# A nanobody against a Burkholderia ubonensis dioxygenase domain protein

Target, a prolyl 4-hydroxylase alpha subunit Fe(2+) 2OG dioxygenase domain-containing protein: MRYVATGSHFRFYRYREGQYFKPHRDGSQQDGQNESRVTAFFYLNDADGGETVPMPYGPREQWAYRPISPRAGDALLFEHRVWHEGRSVNSGEKYVLRTDLFYTERINLVES

Starting nanobody (VHH): QVQLVESGGGLVQAGGSLRLSCAASRRLFIFARLAWFRQAPGKEREFVAKIGAFLDTTTYGDSVKGRFTISRDKGKNTVYLQMDSLKPEDTAVYYCAALLLVVFGGEFYEYYYWGQGTQVTVSS

A model of the two together, with the target as the first chain:
């Protein structure tokens, strides 16, 4: 399995105070013989709240990992199959840019 | 296996310039926050500059602000540190560092990668 390309489609997310994104898994994209399997989030600003919270065993609070705070200039990579949520923004705004990484077979993020 | 390789260090007279390069061996590092640190003999490691993963947001340490410029060539997977108006106090081993944030198998990982360093010596 090998990383082939970063997708050309970017999704821009803007969250205002009080806005959140309920627990979910990201969708996969198909590009010919390649399939996206990994989400890349680019945090464009420091945000007050708005943490990304991975949930490895499903969308239940007791399965949530430590919240990951948005920090300007950070990118977060995760497999599409990982349940996660965006916590409510406490004040100000949160800006995130998403793209997908395409692979030809099984992925190993640690070795890529 | 070496992940980050610094180059461009050397001996230069005060007031001179050097350009350091940090080449990343894996394409996944385009998603990493990259930074330069330095360490002089007998001193603690000092932050020099950092650049964001996607937007070229830059931050500089106070001692180098206005004299050093960090930049990135995503096509070459390389980060540069342009060092101008060098002073003897800038003498140090300069390290490139990367922070990669990954959720894999439901686990969160913070991967810190360091290069081996390149010596910069500034003579009076």
């Amino acid at each position: 399995m090998r990383y082939v390309a970063t997708g050309s489609h970017f999704r821009f997310y803007r969250y205002r105070e009080g806005q959140y994104f309920k627990p979910h898994r990201d969708g996969s994209q198909q590009d010919g013989q390649n399939e996206s399997r990994v989400t890349a989030f680019f945090y464009l600003n420091d945000a007050d709240g708005g943490e990304t919270v991975p949930m490895p065993y499903g969308p239940r609070e007791q399965w949530a990992y430590r919240p990951i705070s948005p920090r300007a200039g950070d990118a977060l990579l995760f497999e599409h199959r990982v349940w996660h949520e965006g916590r409510s923004v406490n004040s100000g705004e949160k800006y995130v840019l998403r793209t997908d990484l395409f692979y030809t077979e099984r992925i190993n993020l640690v070795e890529s | 296996q070496v992940q980050l390789v610094e180059s461009g260090g050397g001996l230069v007279q005060a007031g001179g310039s050097l350009r350091l390069s940090c080449a990343a061996s894996r394409r996944l590092f385009i998603f990493a926050r990259l930074a330069w640190f330095r360490q002089a003999p007998g001193k603690e490691r000092e932050f020099v500059a950092k650049i964001g993963a996607f937007l070229d947001t830059t931050t500089y340490g106070d001692s180098v602000k206005g004299r050093f410029t960090i930049s990135r060539d995503k096509g070459k997977n390389t980060v540069y540190l342009q060092m101008d108006s060098l002073k003897p106090e800038d003498t140090a081993v300069y390290y490139c560092a990367a922070l990669l944030l990954v959720v894999f198998g439901g686990e969160f990982y913070e991967y810190y990668y360091w290069g081996q360093g390149t010596q910069v010596t500034v003579s009076s």

The site centred on a target strand running from about G73 to E79. The binder's CDR3 lay along it, with L101 and V103 making backbone hydrogen bonds to target L77. Binder F31 in CDR1 and F54 in CDR2 covered a hydrophobic patch around target F42, and binder R33 formed a salt bridge with target D74.

All structures were predicted, and every effect described rests on a computed assessment of the interface rather than on a measurement. Numbering is sequential along each chain, with no antibody scheme. Changes were always in the binder, and each mutant was compared with the baseline, the best design up to that point.

## Around the target's D74 and F42

R33Q was predicted to produce looser binding than the starting design, which stayed the baseline. The mutant could not be placed reliably on the target. Glutamine is polar but neutral, so it could not have reproduced arginine's salt bridge with target D74.

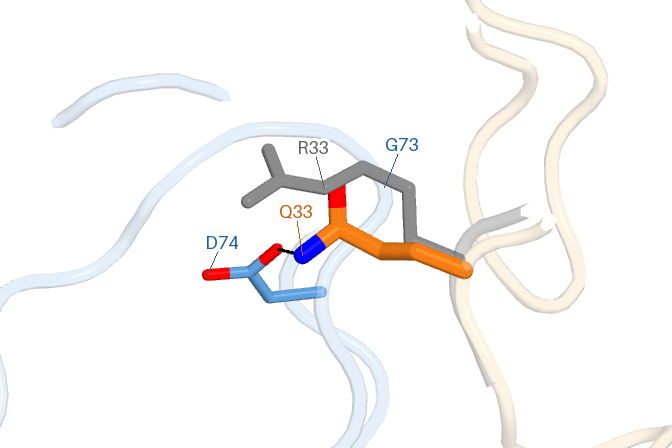
R33Q beside target G73 and D74, with the old side chain gray, the new one orange and the target's residues blue. The close-ups each come from a single predicted structure, whose polar contacts are dashed; the text counts only contacts that most of the models share.

If F54I, L99R and G105I were made together, the binder was expected to bind better, and all three were carried forward. I54 covered target F10, F42 and L97 as phenylalanine had. R99 formed a salt bridge with target D74 where leucine had made no steady contact. I105, replacing a glycine that only brushed the target, packed against its R81 and V82 and made a backbone hydrogen bond to its E79. Binder L101 also gained a backbone bond to target A75. The added charge pairing and packing were plausible causes, but no change was tested alone.

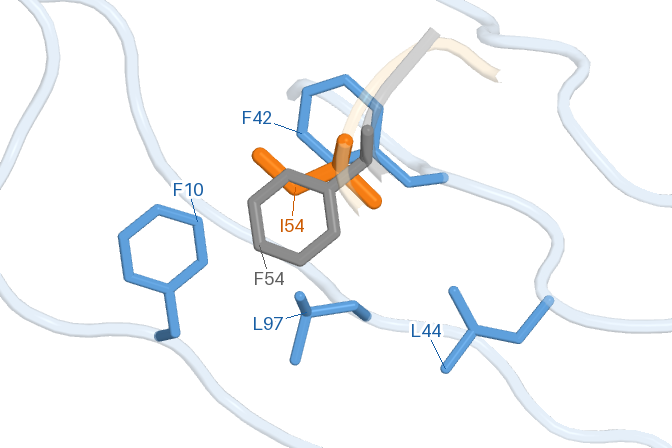
F54I with target F10, F42, L44 and L97.

F31E yielded a binder predicted to grip far less firmly than the baseline. F31 had rested on target F42 and L101, and the mutant had no dependable pose. A carboxylate on this hydrophobic patch would probably have lost water without finding a charged partner.

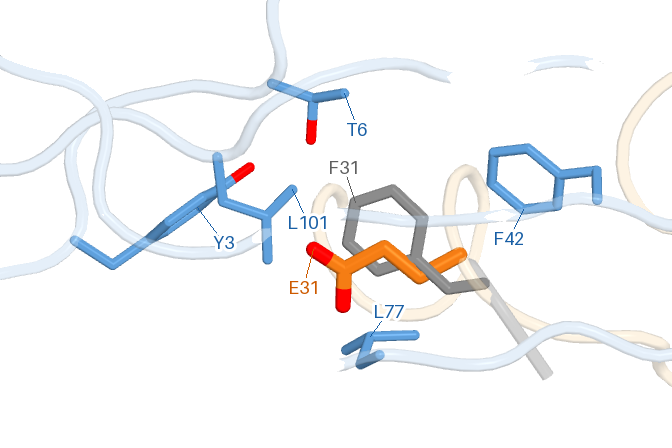
F31E with target Y3, T6, F42, L77 and L101.

The mutant with L34M and E107W looked like a better binder in the model and became the baseline. Binder position 34 made no steady target contact with either side chain. E107 had by then only grazed target P56, whereas W107 made a backbone hydrogen bond to target Y65. That bond needs no indole ring, so any benefit from tryptophan may have come through loop shape. The gain came even though binder R33 lost its salt bridge with target D74.

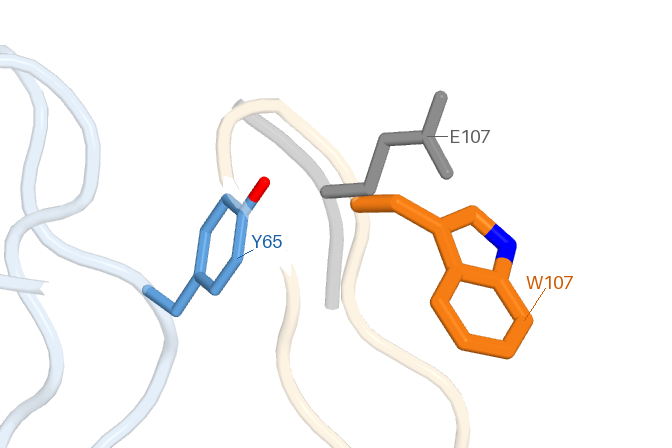
E107W with target Y65.

Predicted binding under L28F and R33Y was severely impaired, and neither was kept. Binder L28 had lightly touched target L77 and L109, while R33 lay against target G73. With no credible pose for the mutant, it was unclear which aromatic ring was poorly tolerated.

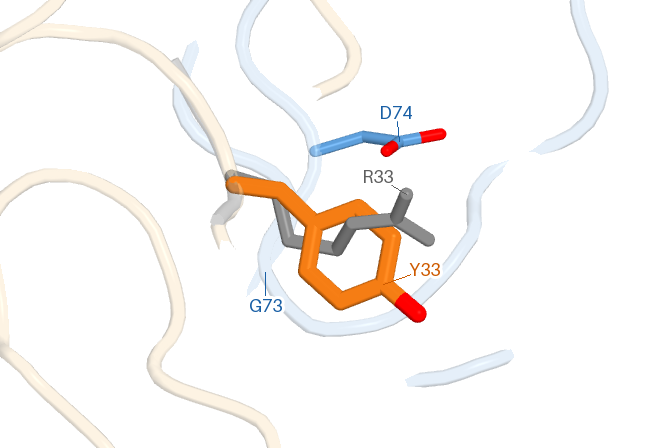
R33Y with target G73 and D74.

## The CDR3 strand and neighbouring CDR1 residues

L28F, V103L and Y111K together produced much looser computed binding, leaving the baseline in place. L103 kept valine's packing on target P54, F78 and V82 and its backbone bonds to target L77 and E79, and also reached target Y65. Binder positions 28 and 111 lost their faint contacts, while binder L55 left target L97 and binder L100 left target A75. These modest shifts did not readily explain so large a drop.

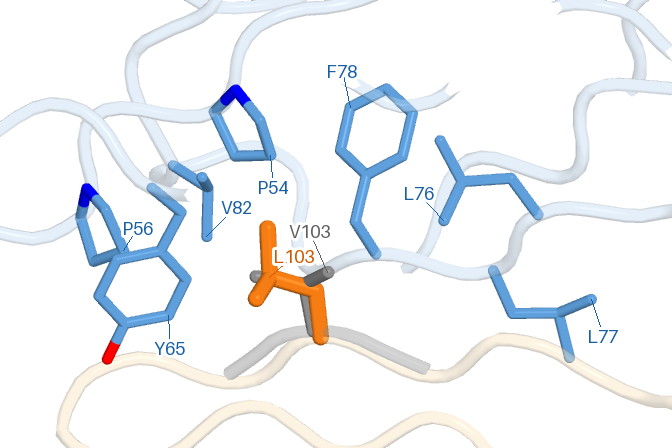
V103L with target P54, Y65, L77, F78 and V82.

With V103S and F104M, the binder was expected to bind about equally well, and the baseline stood. Serine lost the packing on target F78 and V82 but kept target P54 and the backbone bonds to target L77 and E79. Methionine stayed on E79 but lost target L109, and binder G106 gained a backbone bond to target P56. This suggested that backbone pairing mattered more here than side-chain bulk, although the new bond may have offset a loss.

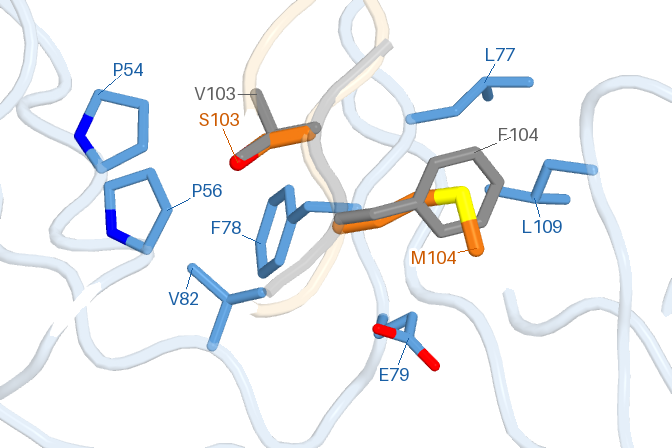
V103S and F104M with target P54, L77, F78, E79, V82 and L109.

R33A yielded a binder modelled to hold the target far less firmly, and it was dropped. Alanine hardly reached target G73, where arginine had packed, and binder L100 lost target A75. Since R33 no longer formed a salt bridge in this baseline, its long side chain may have mattered for filling space or supporting CDR3.

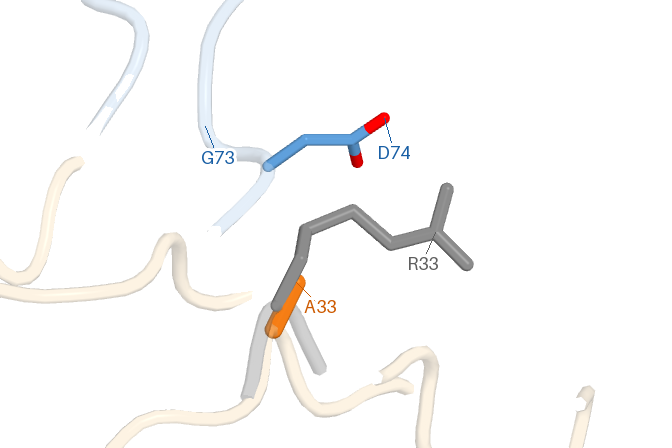
R33A with target G73 and D74.

## Across the three binding loops

The mutant with G52N, L55F and F108K looked far worse in the prediction and was not kept. Binder G52 had sat just within reach of target G73, L55 on target L44 and L97, and F108 on target Y65 and I68. No reliable complex emerged. Crowding in CDR2 or a lysine near the target's positive R66 could each have contributed.

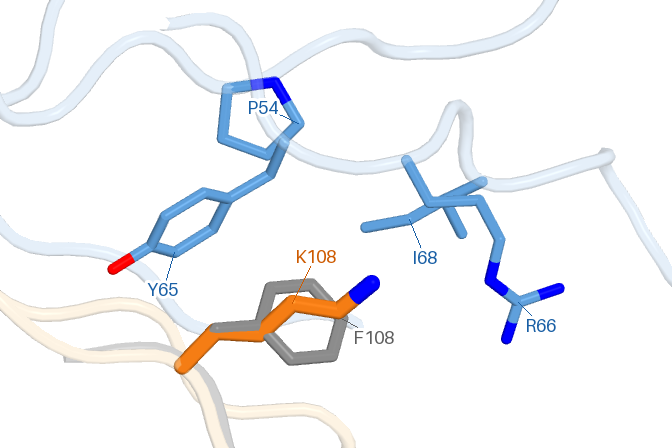
F108K with target P54, Y65, R66 and I68.

Computed binding under F31M, L101V and V103N was greatly impaired, so the baseline held. The mutant had no settled pose. Binder F31 had covered target Y3, F42, L77 and L101, while binder L101 and V103 had paired with the target strand and packed beside it. Several central contacts were altered at once, so no single change could be blamed.

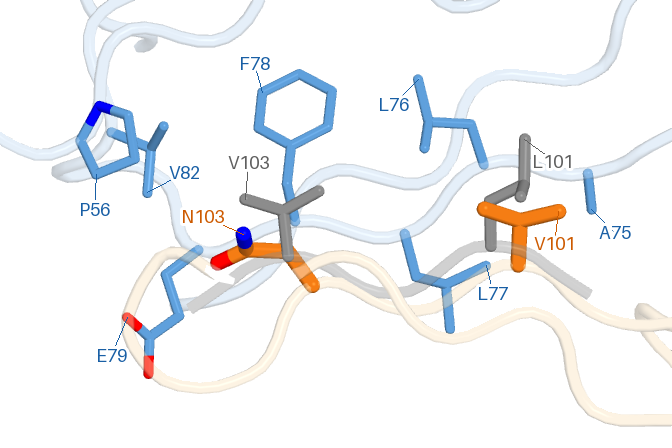
V103N and L101V with target A75, L76, L77, F78, E79 and V82.

A53D, R99N and F104Y were predicted to produce much looser binding and were discarded. Binder A53 had touched target F42 and made a backbone bond to target G73, and binder F104 had lain on target E79 and L109. The model could not position the mutant with confidence. Putting an acid near target D74 while removing its salt-bridge partner, binder R99, was a plausible cause.

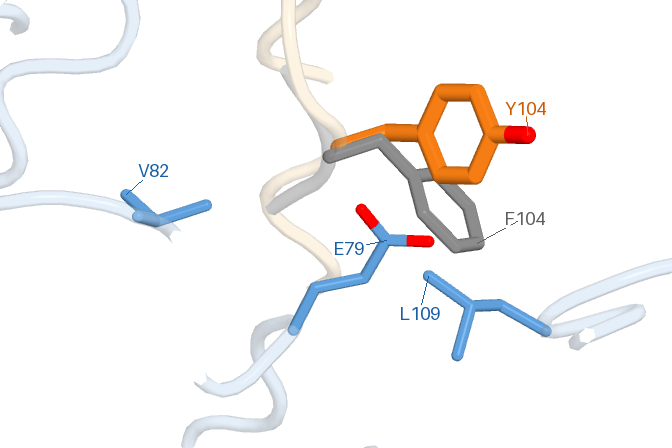
F104Y with target E79, V82 and L109.

If L28S and F108L were made, the binder was expected to bind worse, and the baseline remained. Serine lost leucine's light touch on the target. L108 kept target I68 but exchanged target Y65 for R66. Binder V103 and F104 also lost their backbone bond and packing, respectively, with target E79. The aromatic ring at 108 may have helped seat CDR3, though its effect was not separated from that of L28S.

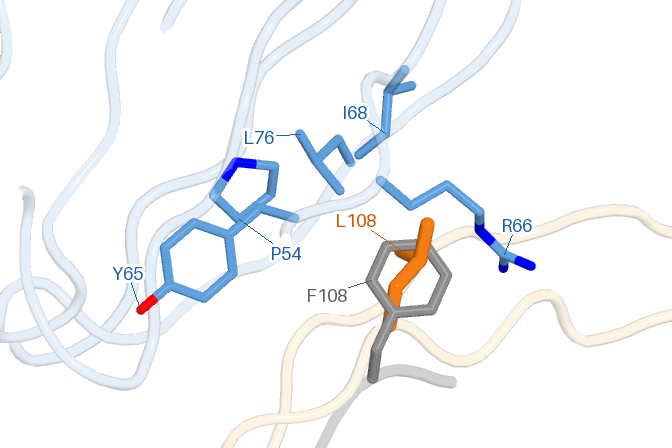
F108L with target Y65, R66, I68 and L76.

F31R, G52L and L55Y yielded a binder predicted to grip far less firmly, and none was retained. The resulting pose was too uncertain to read. Arginine put a charge where binder F31 had covered the target F42 patch, a likely mismatch as with glutamate. The larger CDR2 residues may also have crowded target G73 and L44.

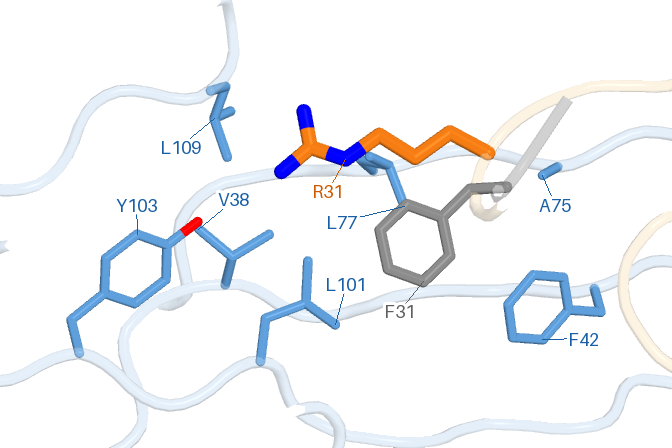
F31R, with the mutant laid onto the earlier design's pose, beside target V38, F42, L77 and L101.

## Along the target's R66 to F78 stretch

The mutant with L28M and L101R looked like a much worse binder in the model and was set aside. M28 made no steady target contact. Binder R101 gained a salt bridge with target D74 and kept the backbone bond to target L77, but lost leucine's packing on target I68 and L76 and its backbone bond to target A75. The charge pair apparently did not repay the lost hydrophobic fit and strand pairing.

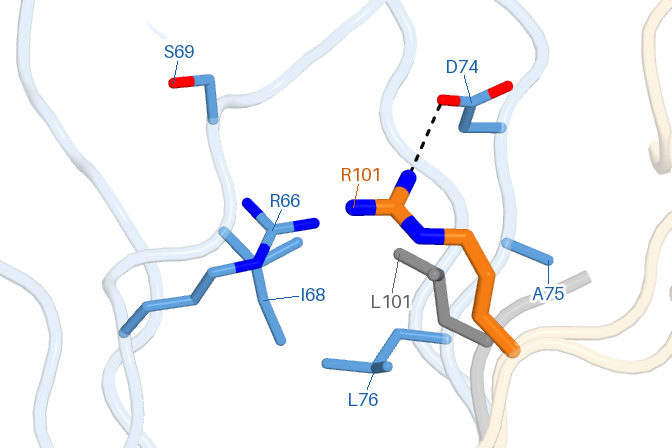
L101R with target R66, I68, D74, A75 and L76.

Predicted binding under A53Y and L100D was heavily impaired, and the baseline was unchanged. Binder A53 had sat by target F42 and G73, and binder L100 on target A75 and L77. The mutant had no trustworthy pose to show whether the added bulk or the added charge was responsible.

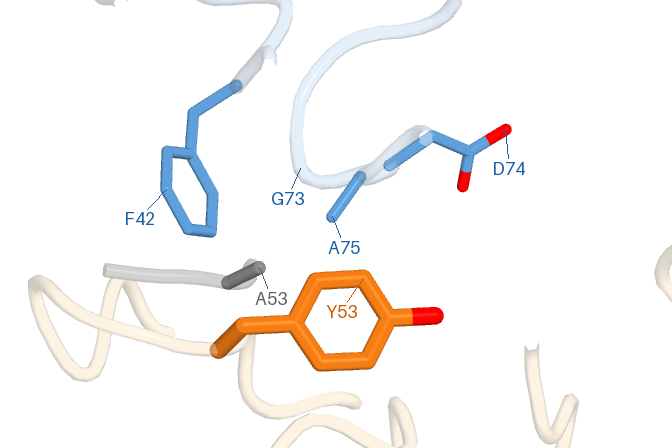
A53Y with target F42, G73, D74 and A75.

R33T and V103P produced far looser modelled binding and were rejected. No convincing pose was found. Threonine shortened the side chain that had rested on target G73, as alanine had. Proline lacks a backbone NH and would likely have disrupted the pairing of binder position 103 with target L77 and E79.

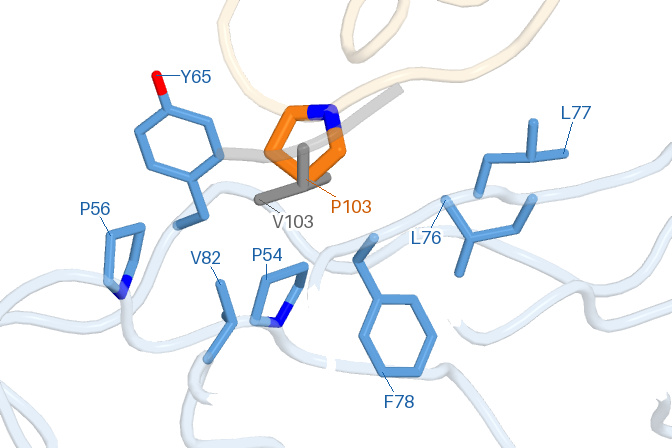
R33T's companion change, V103P, with target P54, L77, F78 and V82.

With E110W, the binder was expected to bind about as well as before, and the baseline was kept. Glutamate's salt bridge with target R66 gave way to tryptophan packing on target I68. Binder R99 also no longer sat close to the like-charged R66, while binder L55 lost target L97. These gains and losses may have cancelled.

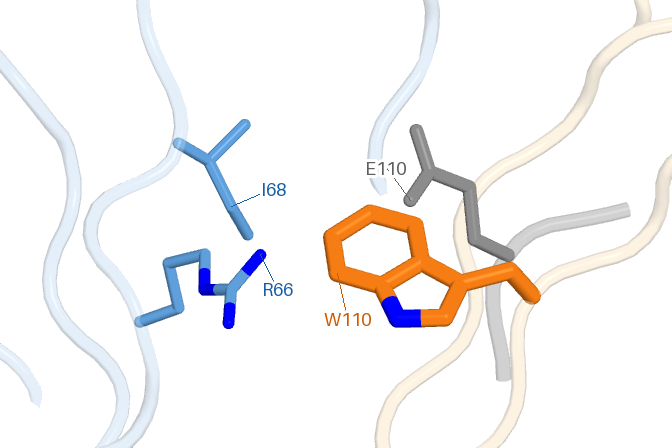
E110W with target R66 and I68.

A53Y alone yielded a binder predicted to grip more firmly, and it became the baseline. Tyrosine kept the contact with target F42 but lost alanine's backbone bond to target G73, and binder V102 gained packing on target L77. The larger ring probably covered the hydrophobic patch better. This also implicated L100D in the earlier pairing with A53Y, presumably because it put a charge against target A75 and L77.

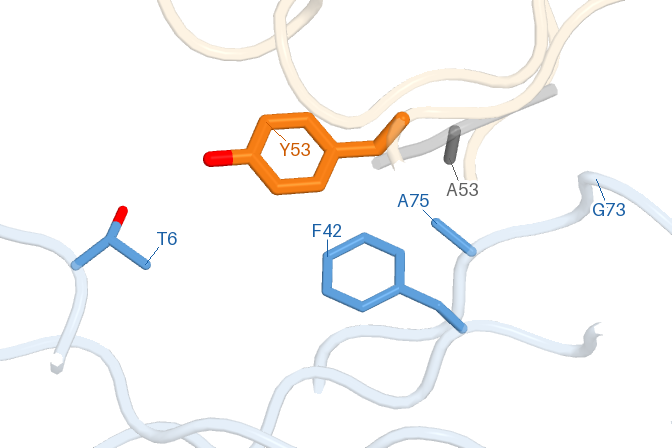
A53Y with target T6, F42, G73 and A75.

The mutant with Y53T, L100T and L101I looked far worse in the prediction and was not adopted. It could not be placed with any certainty. Threonine removed the ring from target F42 and shortened the side chain on target A75 and L77. Isoleucine, branched near the backbone, may have fitted target I68 and L76 less well than leucine. The three effects could not be separated.

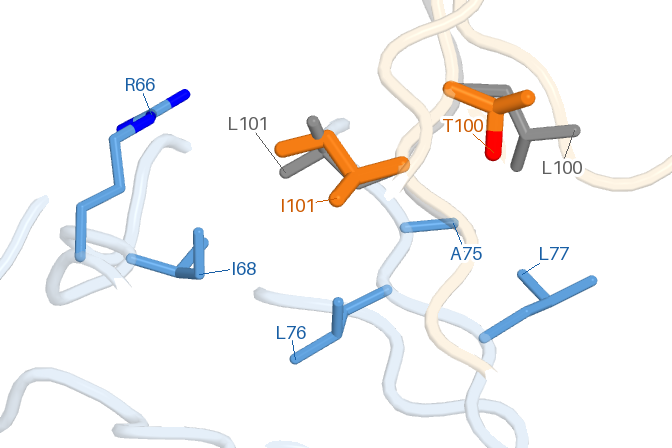
L101I and L100T with target I68, A75, L76 and L77.

## The whole interface

The best design carried L34M, A53Y, F54I, L99R, G105I and E107W. It had a confidently modelled interface and was predicted to bind far better than the start.

Final sequence: QVQLVESGGGLVQAGGSLRLSCAASRRLFIFARMAWFRQAPGKEREFVAKIGYILDTTTYGDSVKGRFTISRDKGKNTVYLQMDSLKPEDTAVYYCAARLLVVFIGWFYEYYYWGQGTQVTVSS

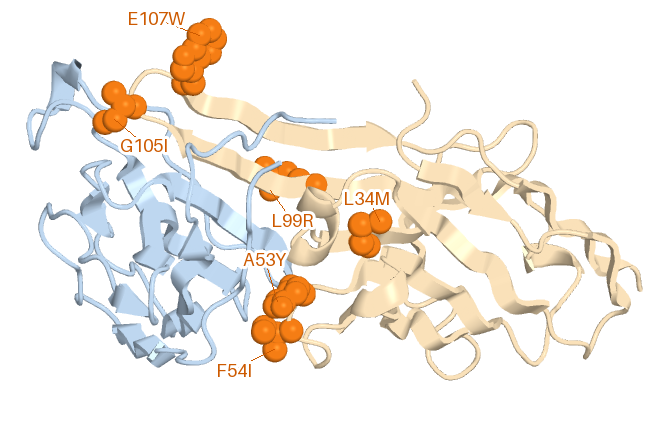
The final complex, with the target pale blue, the binder pale orange and the side chains that differ from the start as orange spheres.

The predictions favored a CDR3 that paired its backbone with target A75, L77 and E79, with leucines at binder positions 100 and 101 packing along that strand. Binder positions 103 and 104 accepted serine and methionine together, and 110 accepted either glutamate or tryptophan. I105 against target R81 and V82, W107 by target Y65, and F108 on target Y65 and I68 completed this side, though none was tested alone.

Over target F42, the predictions favored hydrophobic cover from binder F31, Y53 and I54. Near target G73 and D74, they favored the long arginine at binder position 33, with R99 supplying the salt bridge. They argued against shortening R33, against charges at binder positions 31, 100 and 101, and, less directly, against proline in the paired strand or bulk at binder position 52.